An exposed leucine, set among alanines on a helix and close to an aspartate-rich patch, marks this site on a bacteriophage minor capsid protein from Coriobacteriia, possibly a single domain of it. The binder is a nanobody, numbered sequentially along its chain. All complexes described here are models, and all binding outcomes are predictions drawn from them.

Target: MAPDVMEAAKAAIEALGYGPVLLTRLAASRGHDDAVVLRPMPTADAVRHMDGTRRVGYVLQVIVKDTSEAKAMGDAYDLADALDGADLSSPTGSYGFTSAALYTEPQEITPPEGGPYLWEFRIKATITIEKG

Starting nanobody: QVQLVESGGGLVQPGGSLRLSCVDSRSTLRIIVGNWYRQAPGKERELVAALLFRDRTDYADSVKGRFTISRDNAKNTVYLQMRDLKPEDTAVYYCNLVFLKILKPTPWGQGTQVTVSS

The predicted pose of the binder on its target:
């Protein structure tokens, strides 16, 4: 019954030609030096309605991993631009979709020693979740 | 409703050329990815060429150097220019598109038949 916002975002990122797109924790992705990692973040702007539905800002962290610093940064900015305003409707109908918007601008994460460059941004998907 | 139309197929001799077109006349949204696939009798549908985000291109090994994918932004159309056609290129060709804002490939259209015979 969990909203599948990450799956919608994964499909969108793959449709743009980026990947592999991994839904694992960043540490678990160590075998992939060129990848996009998606992580859920704390929700924002939560509102509970009288009928038990919830309107929430489902925040996604998008992490671009690349052995090239310029490519990690460039891909992060390009993905942020493409996902801002994108239709992230649920492929399974697990939530109602209202809008998606850039939540935080691309910035570098401190890379692990000897590891690939990491750039991240966040997208907020405004969604409605039915009372389960 | 998105309605994709593939066109430009036909019967051609080996060594000939065709240009396929892929357009969705109902959409005014910007195309940001275009894919061409083909399906020969008895075979699975395979990717032939892709025009990806930031204009990166990807081609199947069997068509590299002979096929060129391109886009005309004014007509919101994706093309597949096929040159030096061979009998093994005979197939129904299908496209799909990814539009700005709607980052999901369009459903398959009817396709366009390409037949290469001597």
């Amino acid at each position: 019954m969990a909203p599948d916002v990450m799956e919608a975002a994964k499909a969108a990122i793959e449709a743009l030609g980026y990947g592999p797109v991994l839904l694992t924790r960043l540490a678990a992705s160590r075998g992939h030096d060129d990848a996009v990692v998606l992580r859920p973040m704390p929700t924002a702007d939560a509102v509970r309605h009288m009928d038990g539905t919830r309107r929430v800002g489902y925040v996604l962290q998008v992490i671009v991993k690349d052995t090239s610093e310029a490519k990690a940064m460039g891909d992060a900015y390009d993905l942020a631009d493409a996902l801002d305003g994108a239709d992230l409707s649920s492929p399974t109908g697990s939530y109602g979709f209202t809008s998606a918007a850039l939540y935080t601008e691309p910035q570098e994460i401190t890379p692990p020693e000897g590891g690939p460059y990491l750039w991240e941004f966040r997208i907020k998907a405004t969604i409605t979740i039915e009372k389960g | 409703q998105v309605q994709l139309v593939e066109s430009g197929g036909g019967l051609v001799q080996p060594g000939g050329s065709l240009r396929l077109s892929c357009v969705d006349s109902r959409s005014t949204l910007r195309i940001i990815v275009g894919n061409w696939y083909r399906q020969a009798p008895g075979k699975e549908r395979e990717l032939v060429a892709a025009l990806l985000f930031r204009d990166r291109t990807d081609y199947a090994d069997s068509v590299k150097g002979r096929f060129t994918i391109s886009r005309d932004n004014a007509k919101n159309t994706v093309y597949l220019q096929m040159r030096d056609l061979k009998p093994e290129d005979t197939a129904v060709y299908y496209c799909n598109l990814v539009f700005l804002k709607i980052l999901k490939p369009t459903p398959w259209g009817q396709g366009t038949q390409v037949t290469v015979s001597s």

Each design is compared with the template, the best sequence so far. Changes always refer to binder residues.

## Design 1: Leu103Ala

Leu103, in CDR3, rests against target Ala12, Leu16 and Ala86. Leu103Ala appears highly detrimental to predicted binding. No reliable pose emerges, perhaps because a methyl group cannot cover this nonpolar patch.

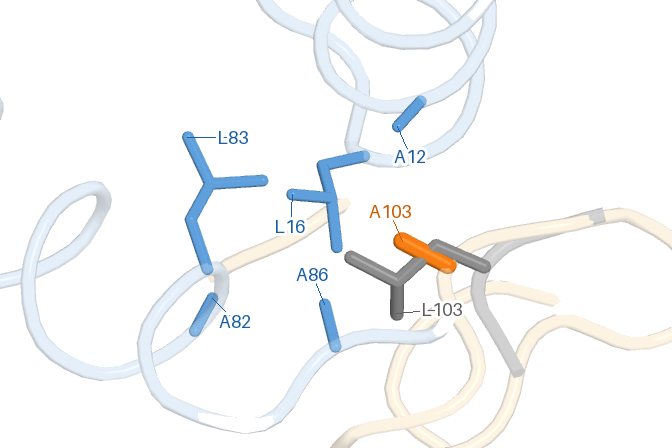
Leu103Ala near target Ala12, Leu16 and Ala86, with the old side chain gray, the new one orange and target residues blue. Dashes in these pictures mark polar contacts in a single prediction; the discussion ignores those that don't recur across predictions.

## Design 2: Val33Ala

Val33, in CDR1, also contacts target Leu16. In this binder, Val33Ala sharply reduces predicted binding. The model finds no dependable arrangement, suggesting that valine's branches help enclose the leucine.

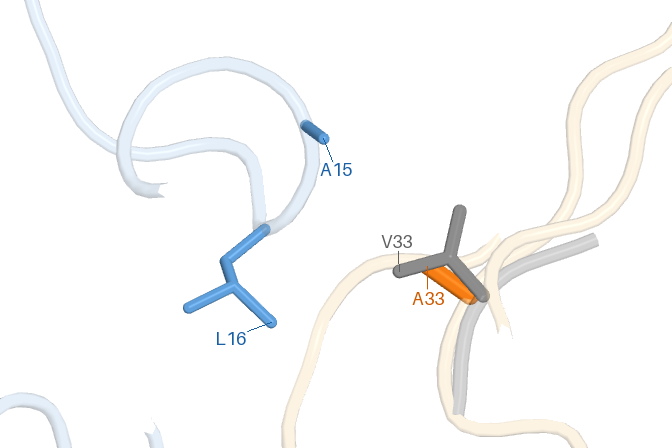
Val33Ala beside target Ala15 and Leu16.

## Design 3: Leu100Ile, Lys101Phe, Leu103Pro

In CDR3, Leu100 has no lasting contact, Lys101 forms a backbone-to-backbone hydrogen bond with target Asp87, and Leu103 covers the nonpolar patch. With Leu100Ile, Lys101Phe and Leu103Pro, the binder is predicted to hold the target far less firmly. Its placement becomes uncertain. Proline could distort the loop, but the effects are inseparable.

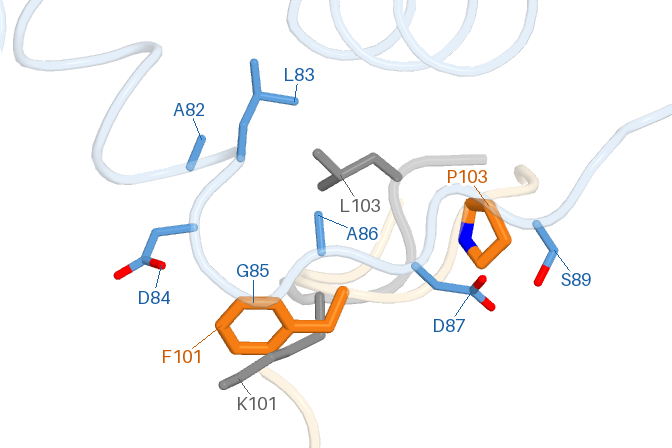
Leu103Pro and Lys101Phe, overlaid on the template's pose, near target Ala82 through Asp87.

## Design 4: Lys101Phe, Leu103Ile, Lys104Glu

Lys101Phe and Leu103Ile alter the same contacting positions, while Lys104Glu reverses the charge of a residue with no stable partner. Predicted binding is judged much worse than the template's, and no trustworthy pose results. Isoleucine's different branching or a negative charge near the target's aspartates could be responsible.

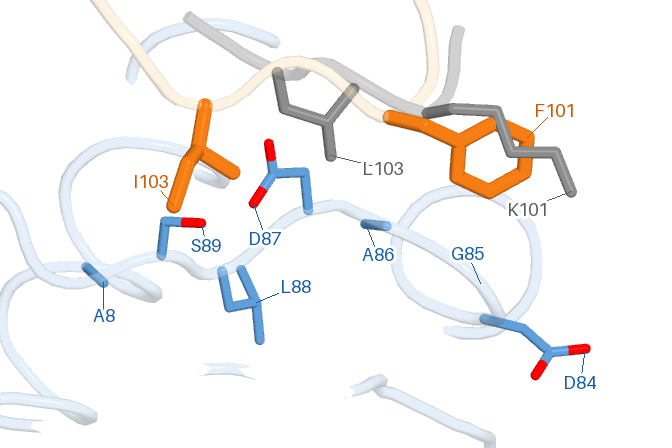
Leu103Ile and Lys101Phe, overlaid on the template's pose, near target Asp84 through Ser89.

## Design 5: Leu100Arg

Leu100 makes no sustained contact with the target. Leu100Arg seems to help binding in the model. The arginine lies against target Asp81, forming a salt bridge and a hydrogen bond to its backbone. A long, positive side chain apparently reaches an acidic partner that leucine leaves unused. This design becomes the template.

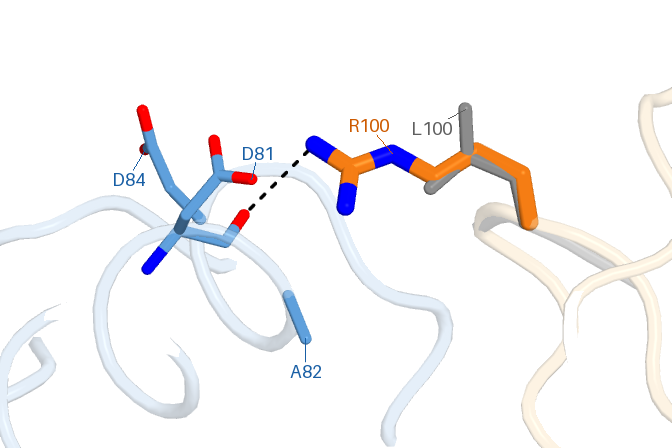
Leu100Arg near target Asp81, Ala82 and Asp84.

## Design 6: Val98Asn

Val98, in CDR3, sits against target Ala15. Val98Asn appears strongly detrimental to computed binding, leaving the pose unresolved. Burying an amide against a methyl group probably costs hydrogen bonds to water without replacing them.

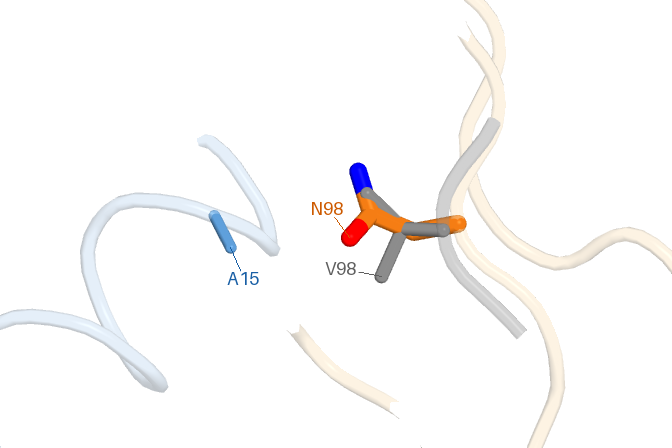
Val98Asn beside target Ala15.

## Design 7: Lys101Ser

Lys101 bonds to target Asp87 through its backbone. In this binder, Lys101Ser reduces predicted binding. Serine only grazes Asp87, binder Arg100 shifts toward target Ala82, and binder Arg56 loses a hydrogen bond to the target's Leu16 backbone. The missing bond to Asp87 may matter, although the contacts do not explain why serine loses it.

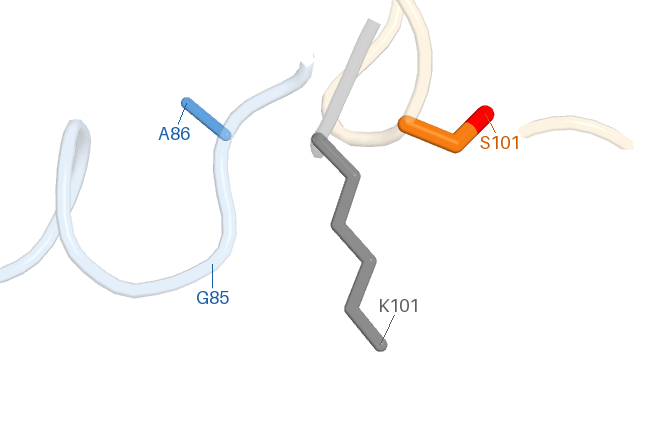
Lys101Ser near target Gly85 and Ala86.

## Design 8: Leu52Ile, Phe53His, Arg54Lys

In CDR2, Leu52 touches target Gly17. Phe53 contacts Leu16, Tyr18, Asp78 and Ala82, with a backbone bond to Leu16, and Arg54 pairs with Asp78 and Asp81. With Leu52Ile, Phe53His and Arg54Lys, the binder is expected to hold the target about as firmly.

Ile52 keeps Gly17, His53 gives up Ala82 but hydrogen-bonds to Tyr18, and Lys54 retains only the Asp78 pairing. Binder Arg56 and Arg100 also shed contacts. Broadly preserved size and charge may explain the tolerance. The template stands.

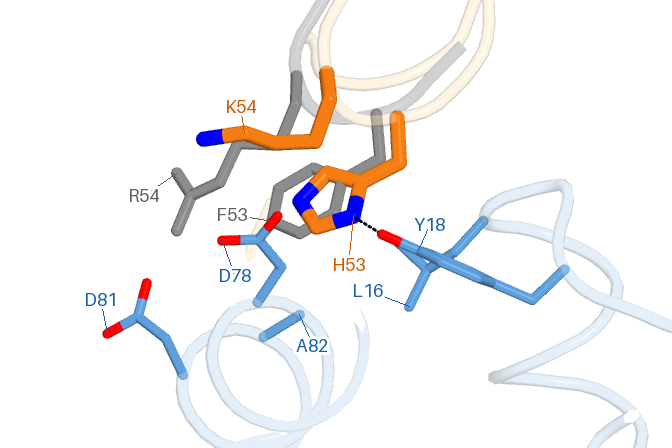
Phe53His and Arg54Lys near target Leu16, Tyr18, Asp78 and Asp81.

## Design 9: Lys104Tyr

Lys104, in CDR3, brushes target Asp87 and Ser89. The Lys104Tyr variant is judged worse in predicted binding. Tyrosine merely skims Asp87, so direct contacts explain little. The lost attraction of a positive charge to this acidic surface is a possible cause.

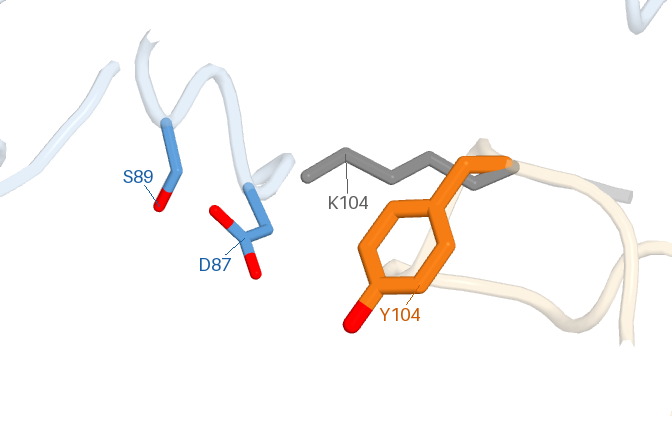
Lys104Tyr near target Asp87 and Ser89.

## Design 10: Leu52Phe, Phe53Leu, Ile102Arg

Leu52 meets target Gly17, Phe53 spans Leu16, Tyr18, Asp78 and Ala82, and Ile102 in CDR3 hardly reaches Asp87. Together, Leu52Phe, Phe53Leu and Ile102Arg seem neutral for modelled binding.

Phe52 adds contact with Leu16, Leu53 only brushes Tyr18 and Asp78, and Arg102 remains peripheral. Binder Arg54 loses Asp81, and Arg56 loses Leu16 and Tyr18. The new packing may offset these losses. The template is unchanged.

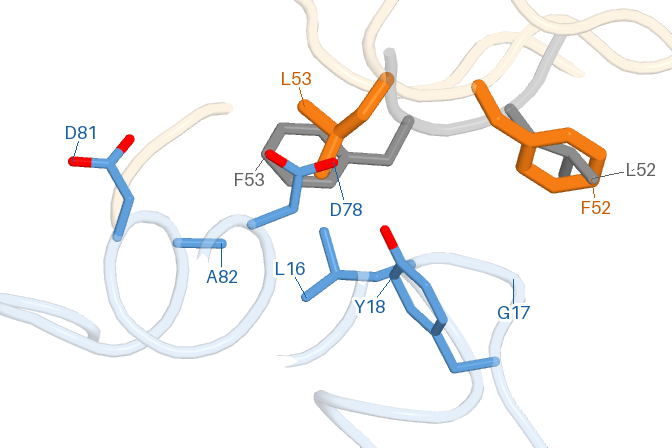
Phe53Leu and Leu52Phe near target Leu16, Gly17, Tyr18 and Asp78.

## Design 11: Ile32Leu, Phe53Leu, Lys101Phe

Ile32, in CDR1, touches target Leu16, Phe53 lies between Leu16 and Ala82, and Lys101 makes the backbone bond to Asp87. The combination of Ile32Leu, Phe53Leu and Lys101Phe appears beneficial to predicted binding.

Leu32 keeps Leu16, Leu53 settles against Tyr18 and Asp78 without the backbone bond to Leu16, and Phe101 covers Gly85 while retaining the Asp87 bond. Binder Leu52 loses Gly17, Arg54 loses Asp81, and Arg56 loses its bond to Leu16. A better overall fit is plausible, but no single change can be credited. All three enter the template.

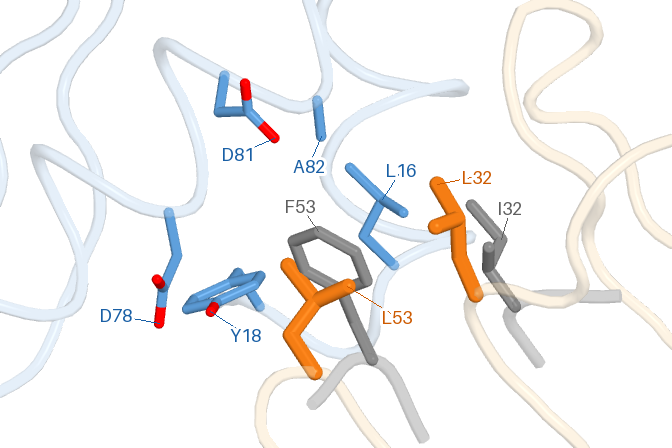
Phe53Leu and Ile32Leu near target Leu16, Tyr18 and Asp78.

## Design 12: Arg56Tyr, Val98Trp, Arg100Ala

Arg56, in CDR2, hydrogen-bonds to target Tyr18 near the like-charged Lys71. Val98 meets Ala15, and Arg100 pairs with Asp81. In this binder, Arg56Tyr, Val98Trp and Arg100Ala greatly reduce predicted binding, and no convincing complex forms. Crowding by tryptophan and the loss of both arginines could each contribute.

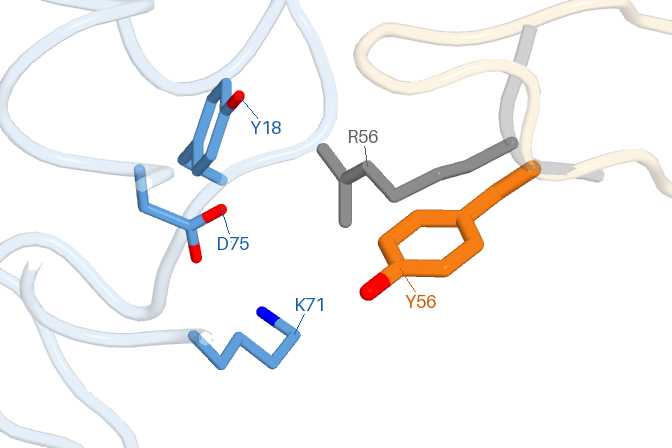
Arg56Tyr near target Tyr18, Lys71 and Asp75.

## Design 13: Ile102Leu

Ile102 lies at the fringe of target Asp87. With Ile102Leu, the modelled binder holds the target about as firmly. Leucine is just as marginal, so branching probably matters little here. The template keeps isoleucine.

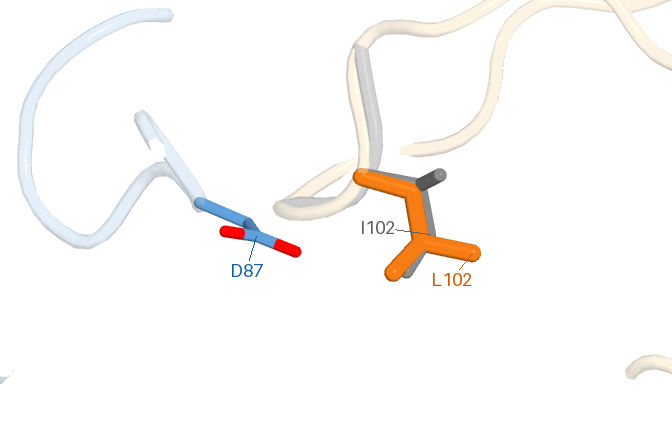
Ile102Leu beside target Asp87.

## Design 14: Val33Ala, Leu53Phe, Arg100Gly

Val33 contacts target Leu16, Leu53 meets Tyr18 and Asp78, and Arg100 bonds to Asp81. The variant with Val33Ala, Leu53Phe and Arg100Gly is judged far worse in predicted binding.

Phe53 recovers its original contacts and binder Leu52 regains Gly17, but Ala33 only grazes Ala15 and Gly100 has no steady partner. The losses at 33 and 100 probably dominate, consistent with the earlier single changes there.

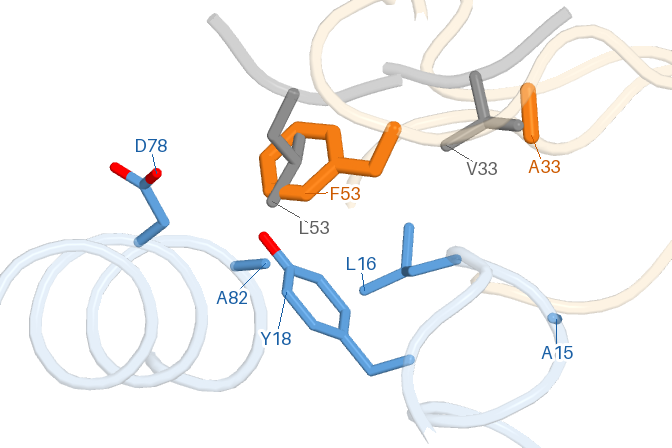
Leu53Phe and Val33Ala near target Ala15, Leu16, Tyr18 and Asp78.

## Design 15: Leu53Phe, Arg100Leu, Leu103Gly

Leu53 adjoins target Tyr18 and Asp78, Arg100 engages Asp81, and Leu103 nestles among Ala12, Leu16, Leu83 and Ala86. Leu53Phe, Arg100Leu and Leu103Gly together seem to hurt computed binding severely. No credible pose remains. Since Phe53 and Leu100 both occur in the starting binder, stripping the side chain from 103 is the likeliest main cause.

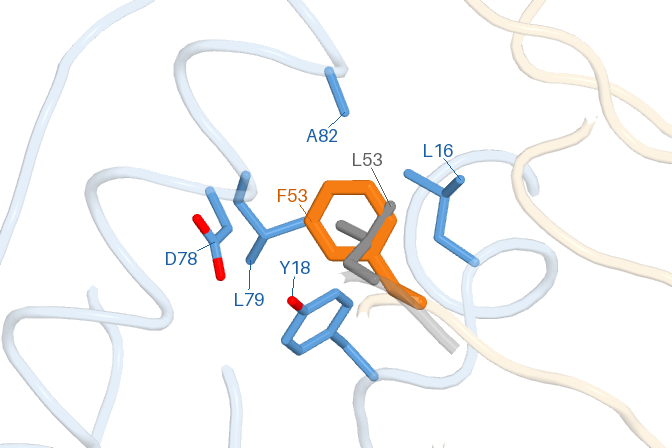
Leu53Phe near target Leu16, Tyr18, Asp78 and Ala82.

## Design 16: Phe101Gly

Phe101 covers target Gly85 and shares a backbone bond with Asp87. Phe101Gly appears inconsequential for predicted binding. Glycine loses the Gly85 contact but keeps the bond, and binder Arg100 gains packing against Asp81. The backbone thus seems more important here than the ring. Phenylalanine stays in the template.

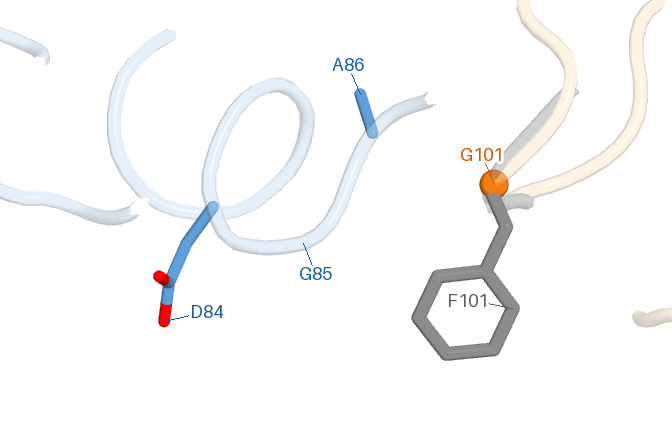
Phe101Gly near target Asp84, Gly85 and Ala86.

## Design 17: Arg54Lys

Arg54 lies against target Asp78 and forms a salt bridge with it. In this binder, Arg54Lys leaves predicted binding essentially unaltered. Lysine preserves both interactions, suggesting that either long, positive side chain serves. The template retains arginine.

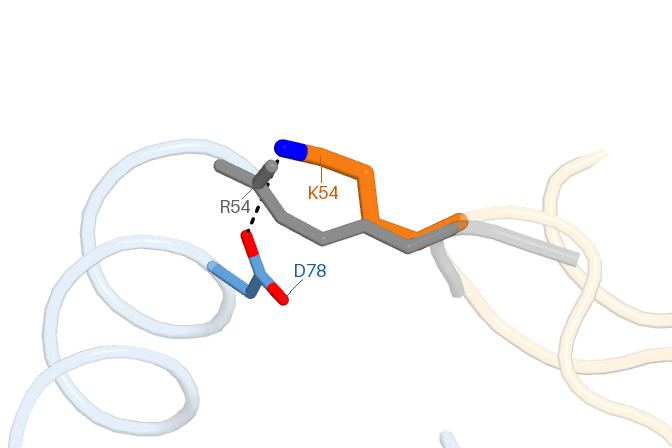
Arg54Lys beside target Asp78.

## Design 18: Leu53Gly

Leu53 leans on target Tyr18 and Asp78. With Leu53Gly, the binder is predicted to hold the target less firmly. Glycine makes no lasting contact, although binder Arg54 gains a salt bridge with Asp75 and Arg100 packs against Asp81. These gains apparently fail to compensate for the missing side chain.

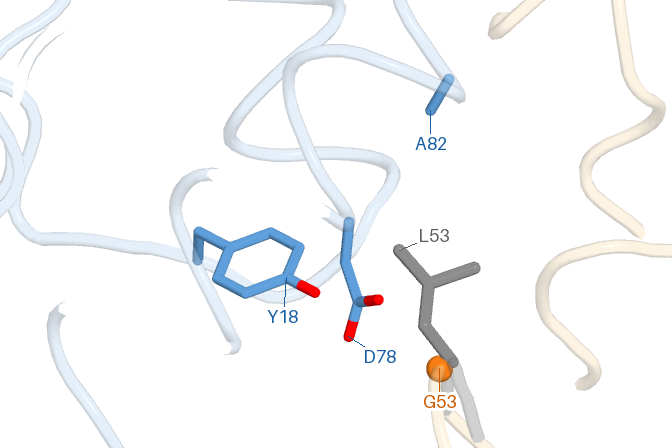
Leu53Gly near target Tyr18, Asp78 and Ala82.

## What this target asks of a binder

The best overall is design 11, carrying Ile32Leu, Phe53Leu, Leu100Arg and Lys101Phe. Its modelled interface is confident, and its predicted binding is far better than that of the starting nanobody.

Final nanobody: QVQLVESGGGLVQPGGSLRLSCVDSRSTLRILVGNWYRQAPGKERELVAALLLRDRTDYADSVKGRFTISRDNAKNTVYLQMRDLKPEDTAVYYCNLVFRFILKPTPWGQGTQVTVSS

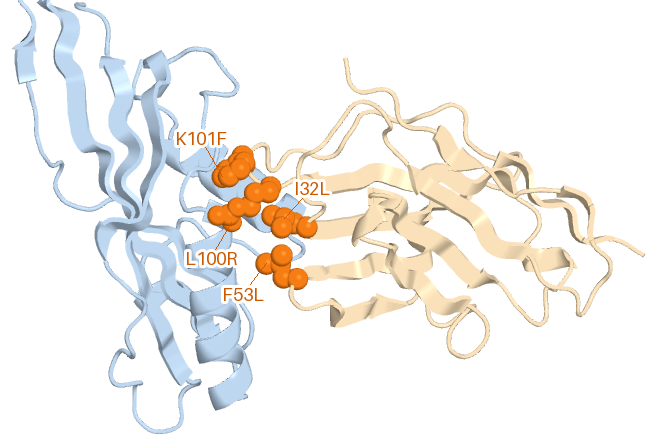
The final complex, with the target pale blue, the binder pale orange and side chains that differ from the start as orange spheres.

The predictions favor a nonpolar core around target Leu16 and Ala15, built from binder Leu32, Val33, Val98 and Leu103, with Pro105 alongside. Beside it, they favor positive side chains facing the aspartates: arginine at binder position 100 for target Asp81, and arginine or lysine at 54 for Asp78. Lys104 also seems worth keeping.

Binder position 53 needs some bulk against target Tyr18, with leucine, phenylalanine and histidine each workable in the combinations tried. At 101, the backbone bond to target Asp87 appears to count for more than side-chain size, while 52 and 102 tolerate some variety.

The changes to avoid, according to these models, are shrinking 33 or 103, placing a polar amide at 98, emptying 53, introducing serine at 101, and removing positive charge from 100 or 104.